Replacements in a minibinder against an Aquabacterium PEP-CTERM protein

Target, a PEP-CTERM protein-sorting domain-containing protein from Aquabacterium: MKFALKSIVAATAFVAAGMASAASVTVPANTAYNGLSFSGAGSLSFSADLLGALDTGKVSVAGYGAATATVTKDSDGYYTQVSAAAPITALTIDSSTYNVMSAATSGGATQTAPVLKSVSSGGSLTVTDLNVDLANKKVYATIIGGNGVGTLNNFYLWDIGSITGATSVTGAGSFTTTMTGLSITSAGFNTFVQSLGLLNLGKSALSGVTDFGTITSTIVAKNVAVVPEPSTYALMALGLVGMGVVARRRK

Starting binder, 65 residues: DIEELLEIVEERKDEAEERSKSSSSDDDDDIDMLEELIFILKRELKIDSHNKELLEAILKKFLSQ

Predicted structure:
């Protein structure tokens, strides 16, 4: 009996301690959390293979919402750079280690495919509002697709191959994380095909894109003043109670 | 190879252009398609492409003509 009880208490304490140390908190950008405020941006730079697929379909790219797209072409009309930068809206961090578990951004990019013989029957695809799950190496997004796709929220779009750089935000400073080897999910592939109206050559171009590119996240943490808490409010409450006591003393 | 495929597609386009001089319309669609394949192949050659699926699809499209 006594040994079983001790074992239960130890197992319970171990589980509780483990859960407490793994606790996460979601902190909106530019709000205070334990003396820190977080801001920053994420940038997705398209891989050379993805640029080739865009060239094949003569797919145009523009920024969507709060994101800014950078698009350049060479003198032959082929893409040399396509990237989109979007502001961070929230971080989810481990409350004890300050490891960044996920980051959300606002905005994205819209891709528009023209009617082009064996490549595409025409369509559009917006990938926006990324939620990068660093802990599980997954990227989710809101998809707004043409050709009947519509809006798909929290869509599991990419797996992350590798994460390098800073993984925690442990004080004031600038923290850069690089995510490479973005591979599309089967559902993502099918959704891109339908949204952009891809035909045989377009599908083949997209199927050869095994790496969609690189996400670079820069988080800026700033010290912020801690608001005085219970003692200030307790004094105000005590004053209010004192006023109420005085009022009742008439009786 | 990409270079060999590009040469073959360019030769086929030149042949279609010669036919177009003596009759019209139907060859114009073939010429447009071949021009698009050339655009794609030149891009793939320029970047030393890894996209074998696209190159195979181009070859299948070309051979089915």
């Amino acid at each position: 009996m006594k040994f079983a009880l001790k074992s239960i208490v130890a197992a319970t304490a171990f589980v509780a301690a483990g859960m407490a140390s793994a606790a996460s908190v979601t902190v909106p950008a530019n709000t205070a959390y334990n003396g820190l405020s977080f801001s920053g941006a994420g940038s997705l730079s398209f891989s050379a293979d993805l640029l080739g697929a865009l060239d094949t379909g003569k797919v145009s790219v523009a920024g969507y919402g709060a994101a800014t797209a950078t698009v350049t072409k060479d003198s032959d009309g082929y893409y040399t750079q396509v990237s989109a930068a979007a502001p961070i809206t929230a971080l989810t961090i481990d409350s004890s280690t300050y490891n960044v578990m996920s980051a959300a951004t606002s905005g994205g990019a819209t891709q528009t495919a023209p009617v082009l013989k064996s490549v595409s029957s025409g369509g559009s695809l917006t990938v926006t509002d990324l939620n990068v799950d660093l802990a599980n190496k997954k990227v989710y997004a809101t998809i707004i697709g043409g050709n009947g796709v519509g809006t798909l929220n929290n869509f599991y779009l990419w797996d992350i191959g590798s994460i390098t750089g800073a993984t925690s935000v442990t004080g004031a400073g600038s923290f850069t994380t690089t995510m490479t080897g973005l591979s599309i999910t089967s559902a993502g592939f099918n959704t891109f095909v339908q949204s952009l109206g891809l035909l045989n050559l377009g599908k083949s171009a997209l199927s050869g894109v095994t790496d969609f590119g690189t996400i670079t996240s820069t988080i800026v943490a700033k010290n912020v003043a801690v608001v005085p808490e219970p003692s200030t409010y307790a004094l105000m409450a005590l004053g209010l109670v004192g006023m109420g006591v005085v009022a009742r003393r008439r009786k | 190879d990409i270079e060999e495929l590009l040469e073959i597609v360019e030769e086929r386009k030149d042949e279609a252009e010669e036919r177009s001089k003596s009759s019209s319309s139907d060859d114009d669609d073939d010429i447009d398609m071949l021009e698009e394949l050339i655009f794609i192949l030149k891009r793939e050659l320029k970047i030393d492409s890894h996209n074998k699926e696209l190159l195979e699809a181009i070859l299948k499209k070309f051979l089915s003509q």

The site on the target combines helical residues (Gly52, Asp55 to Gly57, and several from Asn200 to Gly208) with loop residues (Lys58, Asp76 to Tyr78, and Leu116 to Ser118). The binder meets it with its second and third helices and the loop between them. All structures here are predicted, and every change in binding is a model's judgment of those structures, not a measurement. Each mutant is made from and compared with the baseline, the best design so far.

1. Tryptophan in place of Asp32, with arginine in place of Glu44, is predicted to weaken binding greatly. Both sit in the binder's second helix, where Asp32 only grazes target Lys117 and Glu44 has no lasting contact. The model cannot place the mutant reliably. The pair makes the binder less negative and adds bulk, but neither replacement can be blamed individually. The starting design remains the baseline.

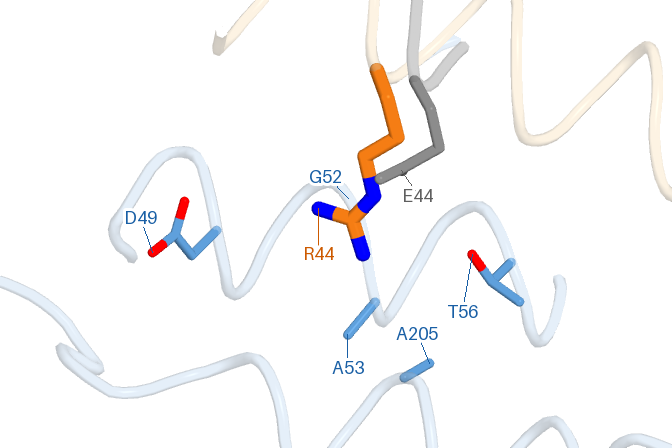
Arginine in place of Glu44 near target Asp49, Gly52 and Thr56, with the old side chain gray, the new one orange and target residues blue. Here and below, any dashes link polar atoms that lie close in one sampled model; the discussion ignores those that don't recur across predictions.

2. Lysine in place of Glu36 makes the binder far less likely to bind, by the model. Glu36, in the second helix, rests against target Leu116, and the mutant finds no dependable position. Target Lys58 and Lys117 lie nearby, so repulsion between positive charges is a plausible cause. Glu36 stays.

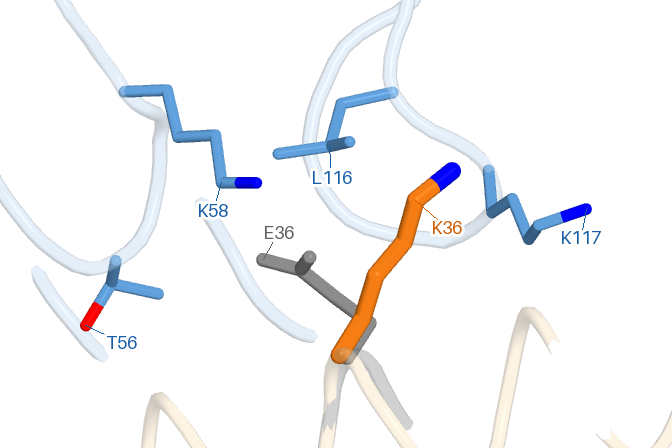
Lysine in place of Glu36, overlaid on the earlier pose, with target Lys58, Leu116 and Lys117.

3. Leucine in place of Arg43 is predicted to destabilize the complex. This second-helix arginine lies against target Gly52, Asp55 and Tyr78 and forms a salt bridge with Asp55. Leucine keeps the packing but cannot pair with the acid. Binder Lys46 also loses its bridge to target Asp76, and binder Asn51 its hydrogen bond to the backbone of target Ala205, while binder Glu53 gains one to target Ser207. Which loss matters is unclear, and the mutant is dropped.

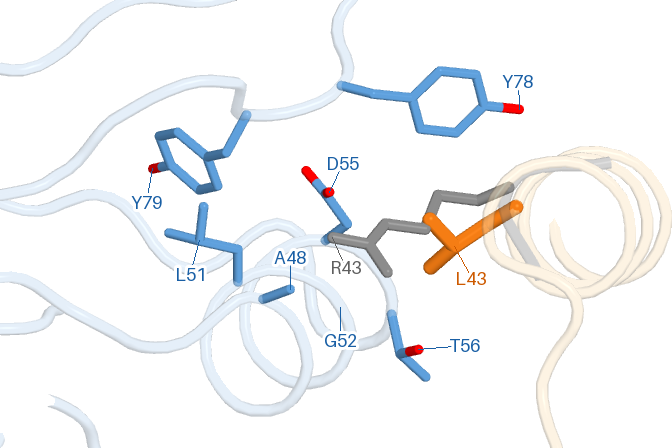
Leucine in place of Arg43, with target Gly52, Asp55 and Tyr78.

4. Aspartate in place of Glu36, with alanine in place of Ile58, leaves predicted binding about the same. Asp36 trades contact with target Leu116 for a salt bridge to target Lys58, consistent with an acid suiting this spot. Binder position 58, in the third helix, only brushes the target either way. The binder shifts, bringing its Asp30 and Met33 to target Lys117, while its Leu54 and Lys61 leave target Ala205 and Ser118. Gains and losses appear to cancel, and the baseline stands.

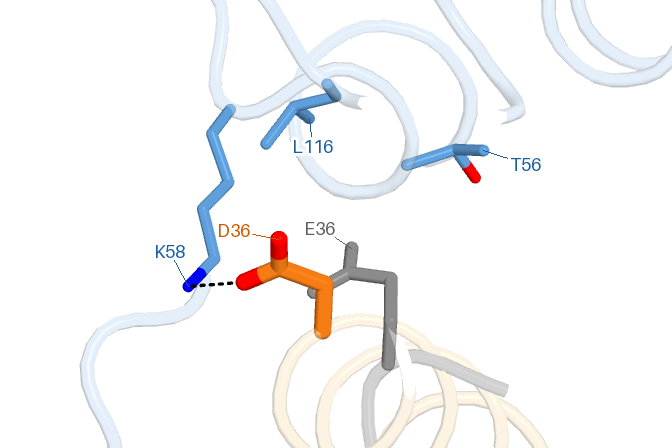
Aspartate in place of Glu36, with target Thr56, Lys58 and Leu116.

5. With glutamate in place of Leu37, the complex is predicted to be about as stable as before. Leu37, in the second helix, only skims target Leu201, and glutamate makes no lasting contact, so little seems to be at stake. Elsewhere, binder Asp30 and Met33 reach target Lys117, binder Glu36 takes over from Phe39 against target Lys58, and binder Lys61 loses its hydrogen bond. The replacement is not kept.

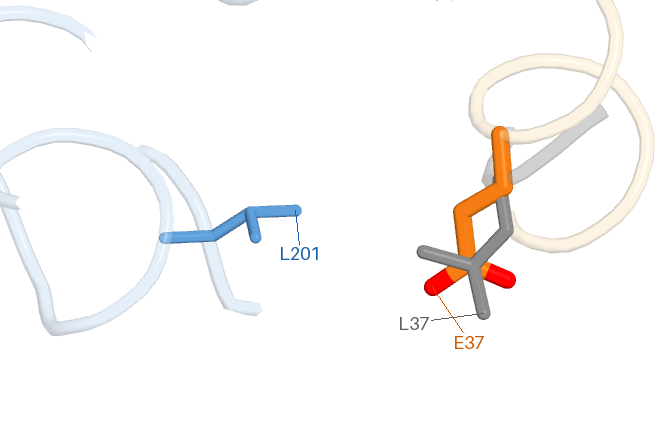
Glutamate in place of Leu37, with target Leu201.

6. Tryptophan in place of Lys42 is predicted to destabilize the complex severely. The lysine, in the second helix, has only glancing contact with target Tyr78, and the mutant has no convincing bound arrangement. A large ring might crowd the tyrosine, but so faint an original contact does not explain the result. Lys42 stays.

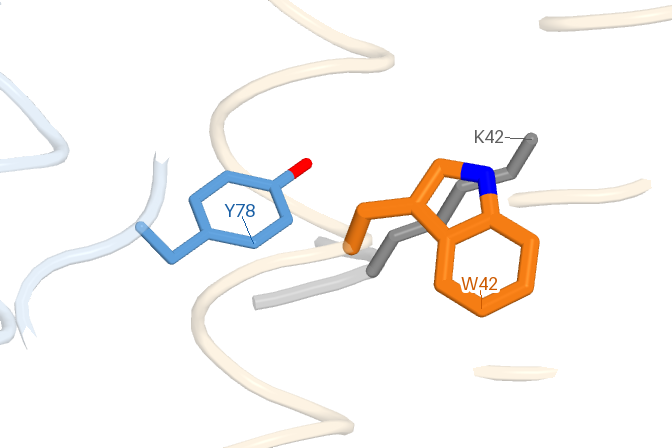
Tryptophan in place of Lys42, with target Tyr78.

7. Phenylalanine in place of Arg43 leaves this design much less likely to bind, by the model. Arginine's packing and its salt bridge to target Asp55 give way to an uncertain placement of the whole binder. With no new contacts to inspect, the cause remains open, and the baseline is unchanged.

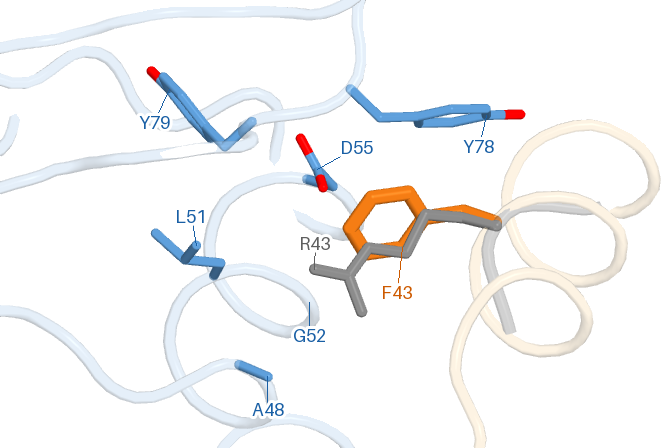
Phenylalanine in place of Arg43, overlaid on the earlier pose, with target Gly52, Asp55 and Tyr78.

8. Valine in place of Arg43 has little effect on predicted binding. Like leucine, it keeps the contacts with target Gly52, Asp55 and Tyr78 without the salt bridge, so that bridge appears dispensable. Binder Lys46 leaves target Asp74 and Asp76 for Tyr78, binder Phe39 loses its backbone hydrogen bond to Tyr78, and binder Glu53 gains a hydrogen bond to target Ser207. These changes do not explain why valine fares better than leucine. The baseline keeps arginine.

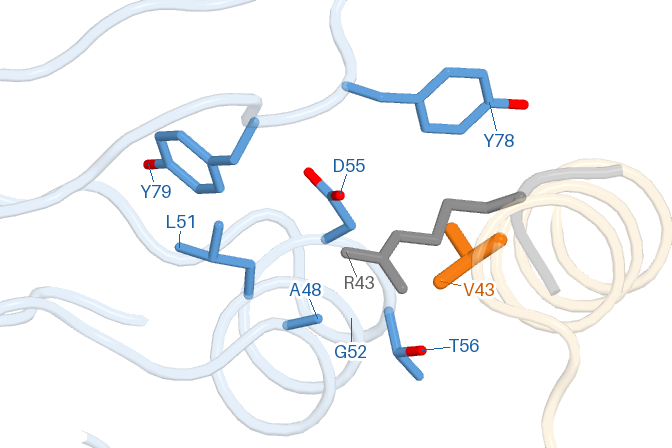
Valine in place of Arg43, with target Gly52, Asp55 and Tyr78.

9. Tyrosine in place of Met33, with leucine in place of Glu44, is predicted to weaken binding. Neither original second-helix residue holds a steady contact. Tyr33 now lies against target Lys117, while Leu44 remains unengaged, and binder Lys46, Glu53 and Leu54 add packing elsewhere. The added contacts do not account for the decline. Removing Glu44 is shared with mutant 1, but is not tested alone. Both replacements are discarded.

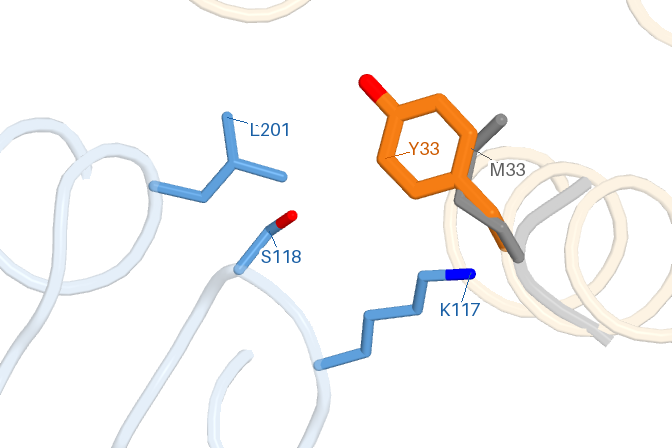
Tyrosine in place of Met33, with target Lys117, Ser118 and Leu201.

10. Aspartate in place of Lys46 is predicted to weaken binding sharply. This lysine, late in the second helix, forms salt bridges with target Asp74 and Asp76, and the mutant has no reliable pose. Mutant 8 loses those bridges at little cost, so the likelier problem is placing a negative charge beside an acidic loop. Lys46 is retained.

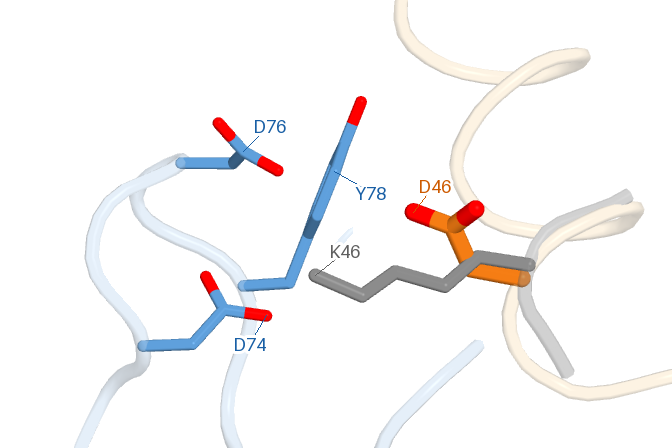
Aspartate in place of Lys46, overlaid on the earlier pose, with target Asp74, Asp76 and Tyr78.

11. Leucine in place of Lys61 is predicted to strengthen binding. This third-helix position exchanges a hydrogen bond to target Ser118 for packing against target Leu201, while binder Phe39 loses touch with target Lys58. A hydrophobic contact may be worth more than an exposed hydrogen bond that competes with water, and removing a positive charge near target Lys117 could also help. This mutant becomes the baseline.

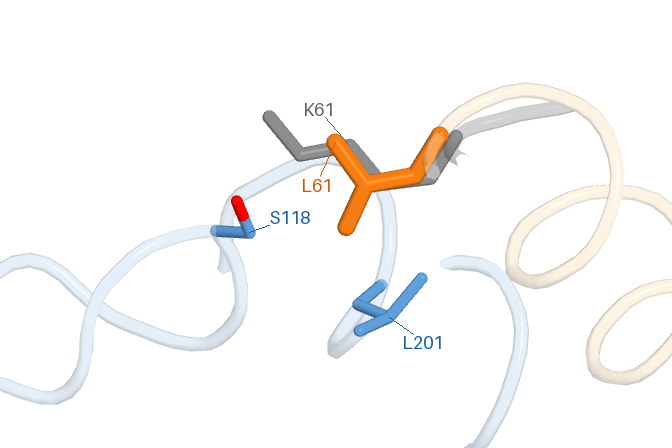
Leucine in place of Lys61, with target Ser118 and Leu201.

12. Proline in place of Glu53, with glutamine in place of Ser64, is predicted to stabilize the complex. Glu53 lies against target Ser204, and proline extends that contact to Gly208, although binder Leu54 leaves Ser204. Proline is often well tolerated near the start of a helix, as here in the third, and its compact ring may suit these small target residues. Position 64, in the binder's tail, has no steady contact before or after. The contacts point toward proline, but its effect is not isolated. Both replacements join the baseline.

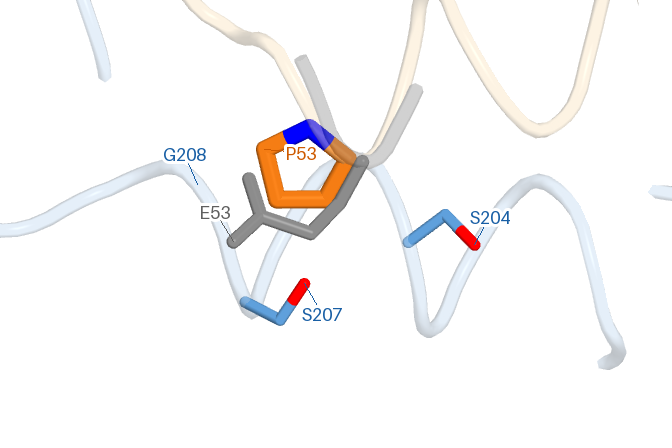
Proline in place of Glu53, with target Ser204, Ser207 and Gly208.

13. Phenylalanine in place of Arg43, now alongside Leu61, Pro53 and Gln64, makes the binder more likely to bind, by the model. Phe43 gives up arginine's contacts with target Gly52 and Asp55, lying against Tyr78 and making a backbone hydrogen bond with it. Binder Asp30 and Met33 engage target Lys117, Asp30 through a salt bridge. Binder Lys46 releases target Asp74 and Tyr78, and binder Leu61 leaves target Leu201. The same replacement fares very poorly in mutant 7, so the intervening changes may steady the binder enough for the aromatic pairing to pay off. This is the new baseline.

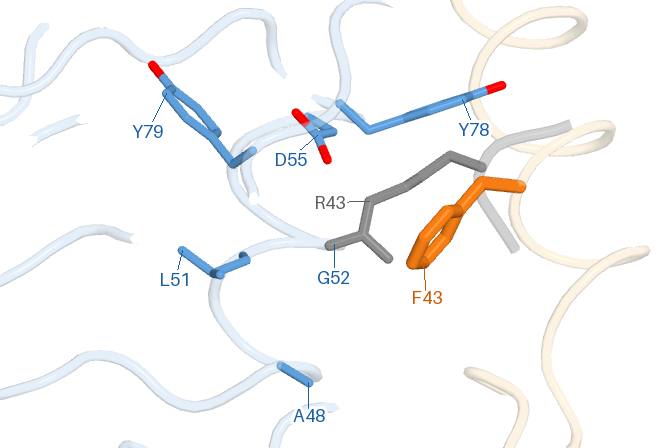
Phenylalanine in place of Arg43, with target Gly52, Asp55 and Tyr78.

14. Phenylalanine in place of Ile47 is predicted to destabilize the complex. Ile47, in the loop after the second helix, has no lasting target contact, whereas the new ring reaches target Tyr78. Binder Phe43 also gains target Gly52, and binder Lys46 regains its bridge to target Asp74. These gains leave the decline unexplained, and Ile47 stays.

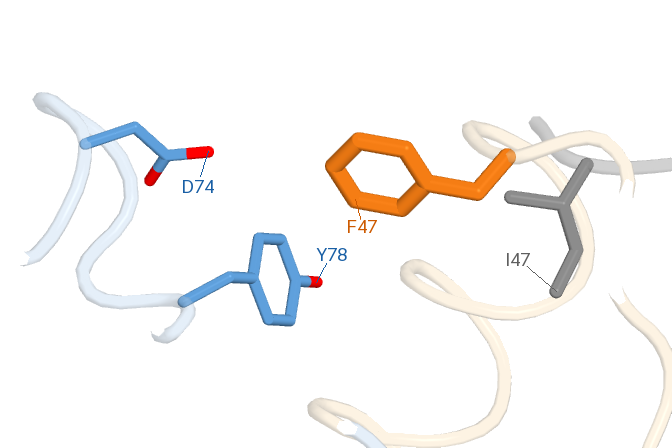
Phenylalanine in place of Ile47, with target Asp74 and Tyr78.

15. Phenylalanine in place of Ile47, with alanine in place of Leu63, is predicted to weaken binding. Here the ring merely grazes target Asp74, position 63 in the third helix remains away from the interface, and binder Ser49 gains a hydrogen bond to target Asp49. Since Phe47 is unfavorable alone, it may be sufficient to explain this outcome. Neither replacement is kept.

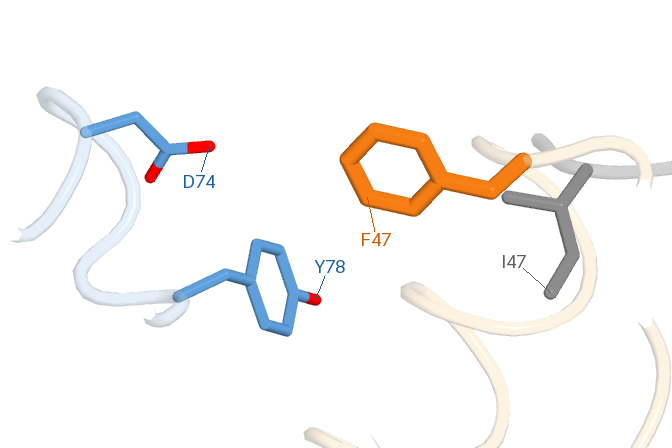
Phenylalanine in place of Ile47, in the mutant also carrying Ala63, with target Asp74 and Tyr78.

16. Aspartate in place of Phe39, with alanine in place of Pro53, makes the binder far less likely to bind, by the model. Phe39, in the second helix, lies against target Asp55, Gly77 and Tyr78, with a backbone hydrogen bond to Tyr78, and aspartate keeps none of this. Ala53 only brushes target Ser204 and Ser207. Binder Glu36 moves from target Thr56 toward Lys117 and Ser118, and binder Asp30 loses Lys117. Exchanging a well-packed ring for an acid near target Asp55 is a plausible cause, though losing proline may contribute. The baseline stands.

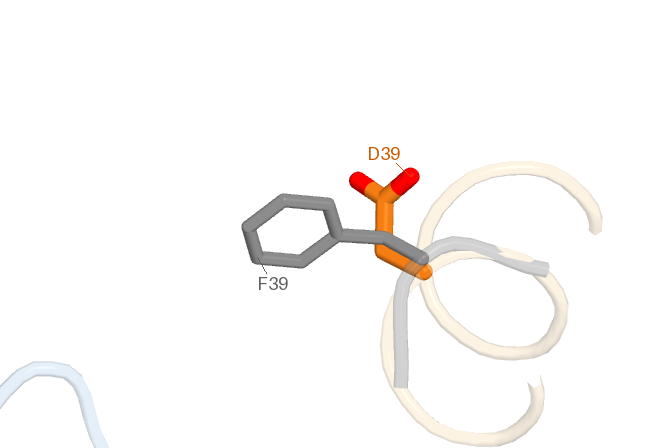
Aspartate in place of Phe39, with the old binder overlaid on the new pose and no target residue close enough to draw.

The best design overall is mutant 13, carrying Phe43, Pro53, Leu61 and Gln64. Its interface is modelled with confidence, and it is predicted to bind far more strongly than the starting design.

Final sequence: DIEELLEIVEERKDEAEERSKSSSSDDDDDIDMLEELIFILKFELKIDSHNKPLLEAILKLFLQQ

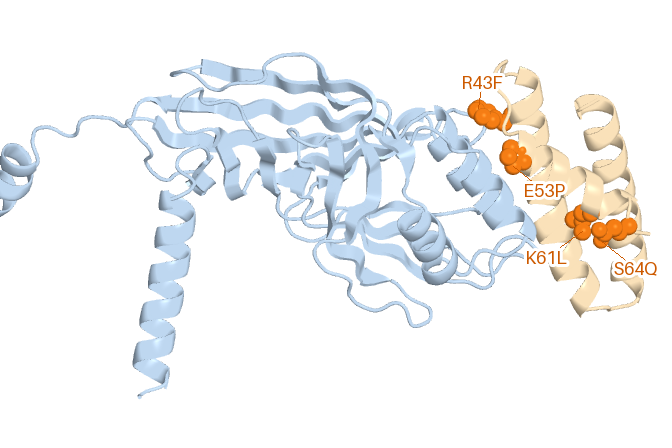
The whole final complex, with the target pale blue, the binder pale orange and side chains that differ from the start as orange spheres.

The predictions favor a binder whose second helix presents aromatic rings to target Tyr78: Phe39 and, once the other three replacements are present, Phe43. Hydrophobic binder residues Leu37, Ile40 and Leu54 cover target Leu201, Gly52, Thr56 and Ala205, though Leu37 appears replaceable. Binder Asn51 supplies a hydrogen bond to the backbone of target Ala205, and compact Pro53 fits against target Ser204 and Gly208. Leucine is preferred to lysine at binder position 61, even though its contact does not persist in the final model.

The favored charges complement the target, with acids at binder positions 30 and 36 near target Lys117 and Lys58, and lysine at 46 facing target Asp76. The predictions argue against reversing the charge at 36 or 46, against tryptophan at 42 or phenylalanine at 47, and, less directly, against an acid at 39. Extra contacts alone do not ensure stronger predicted binding, and a replacement disfavored in one design can be favored in another.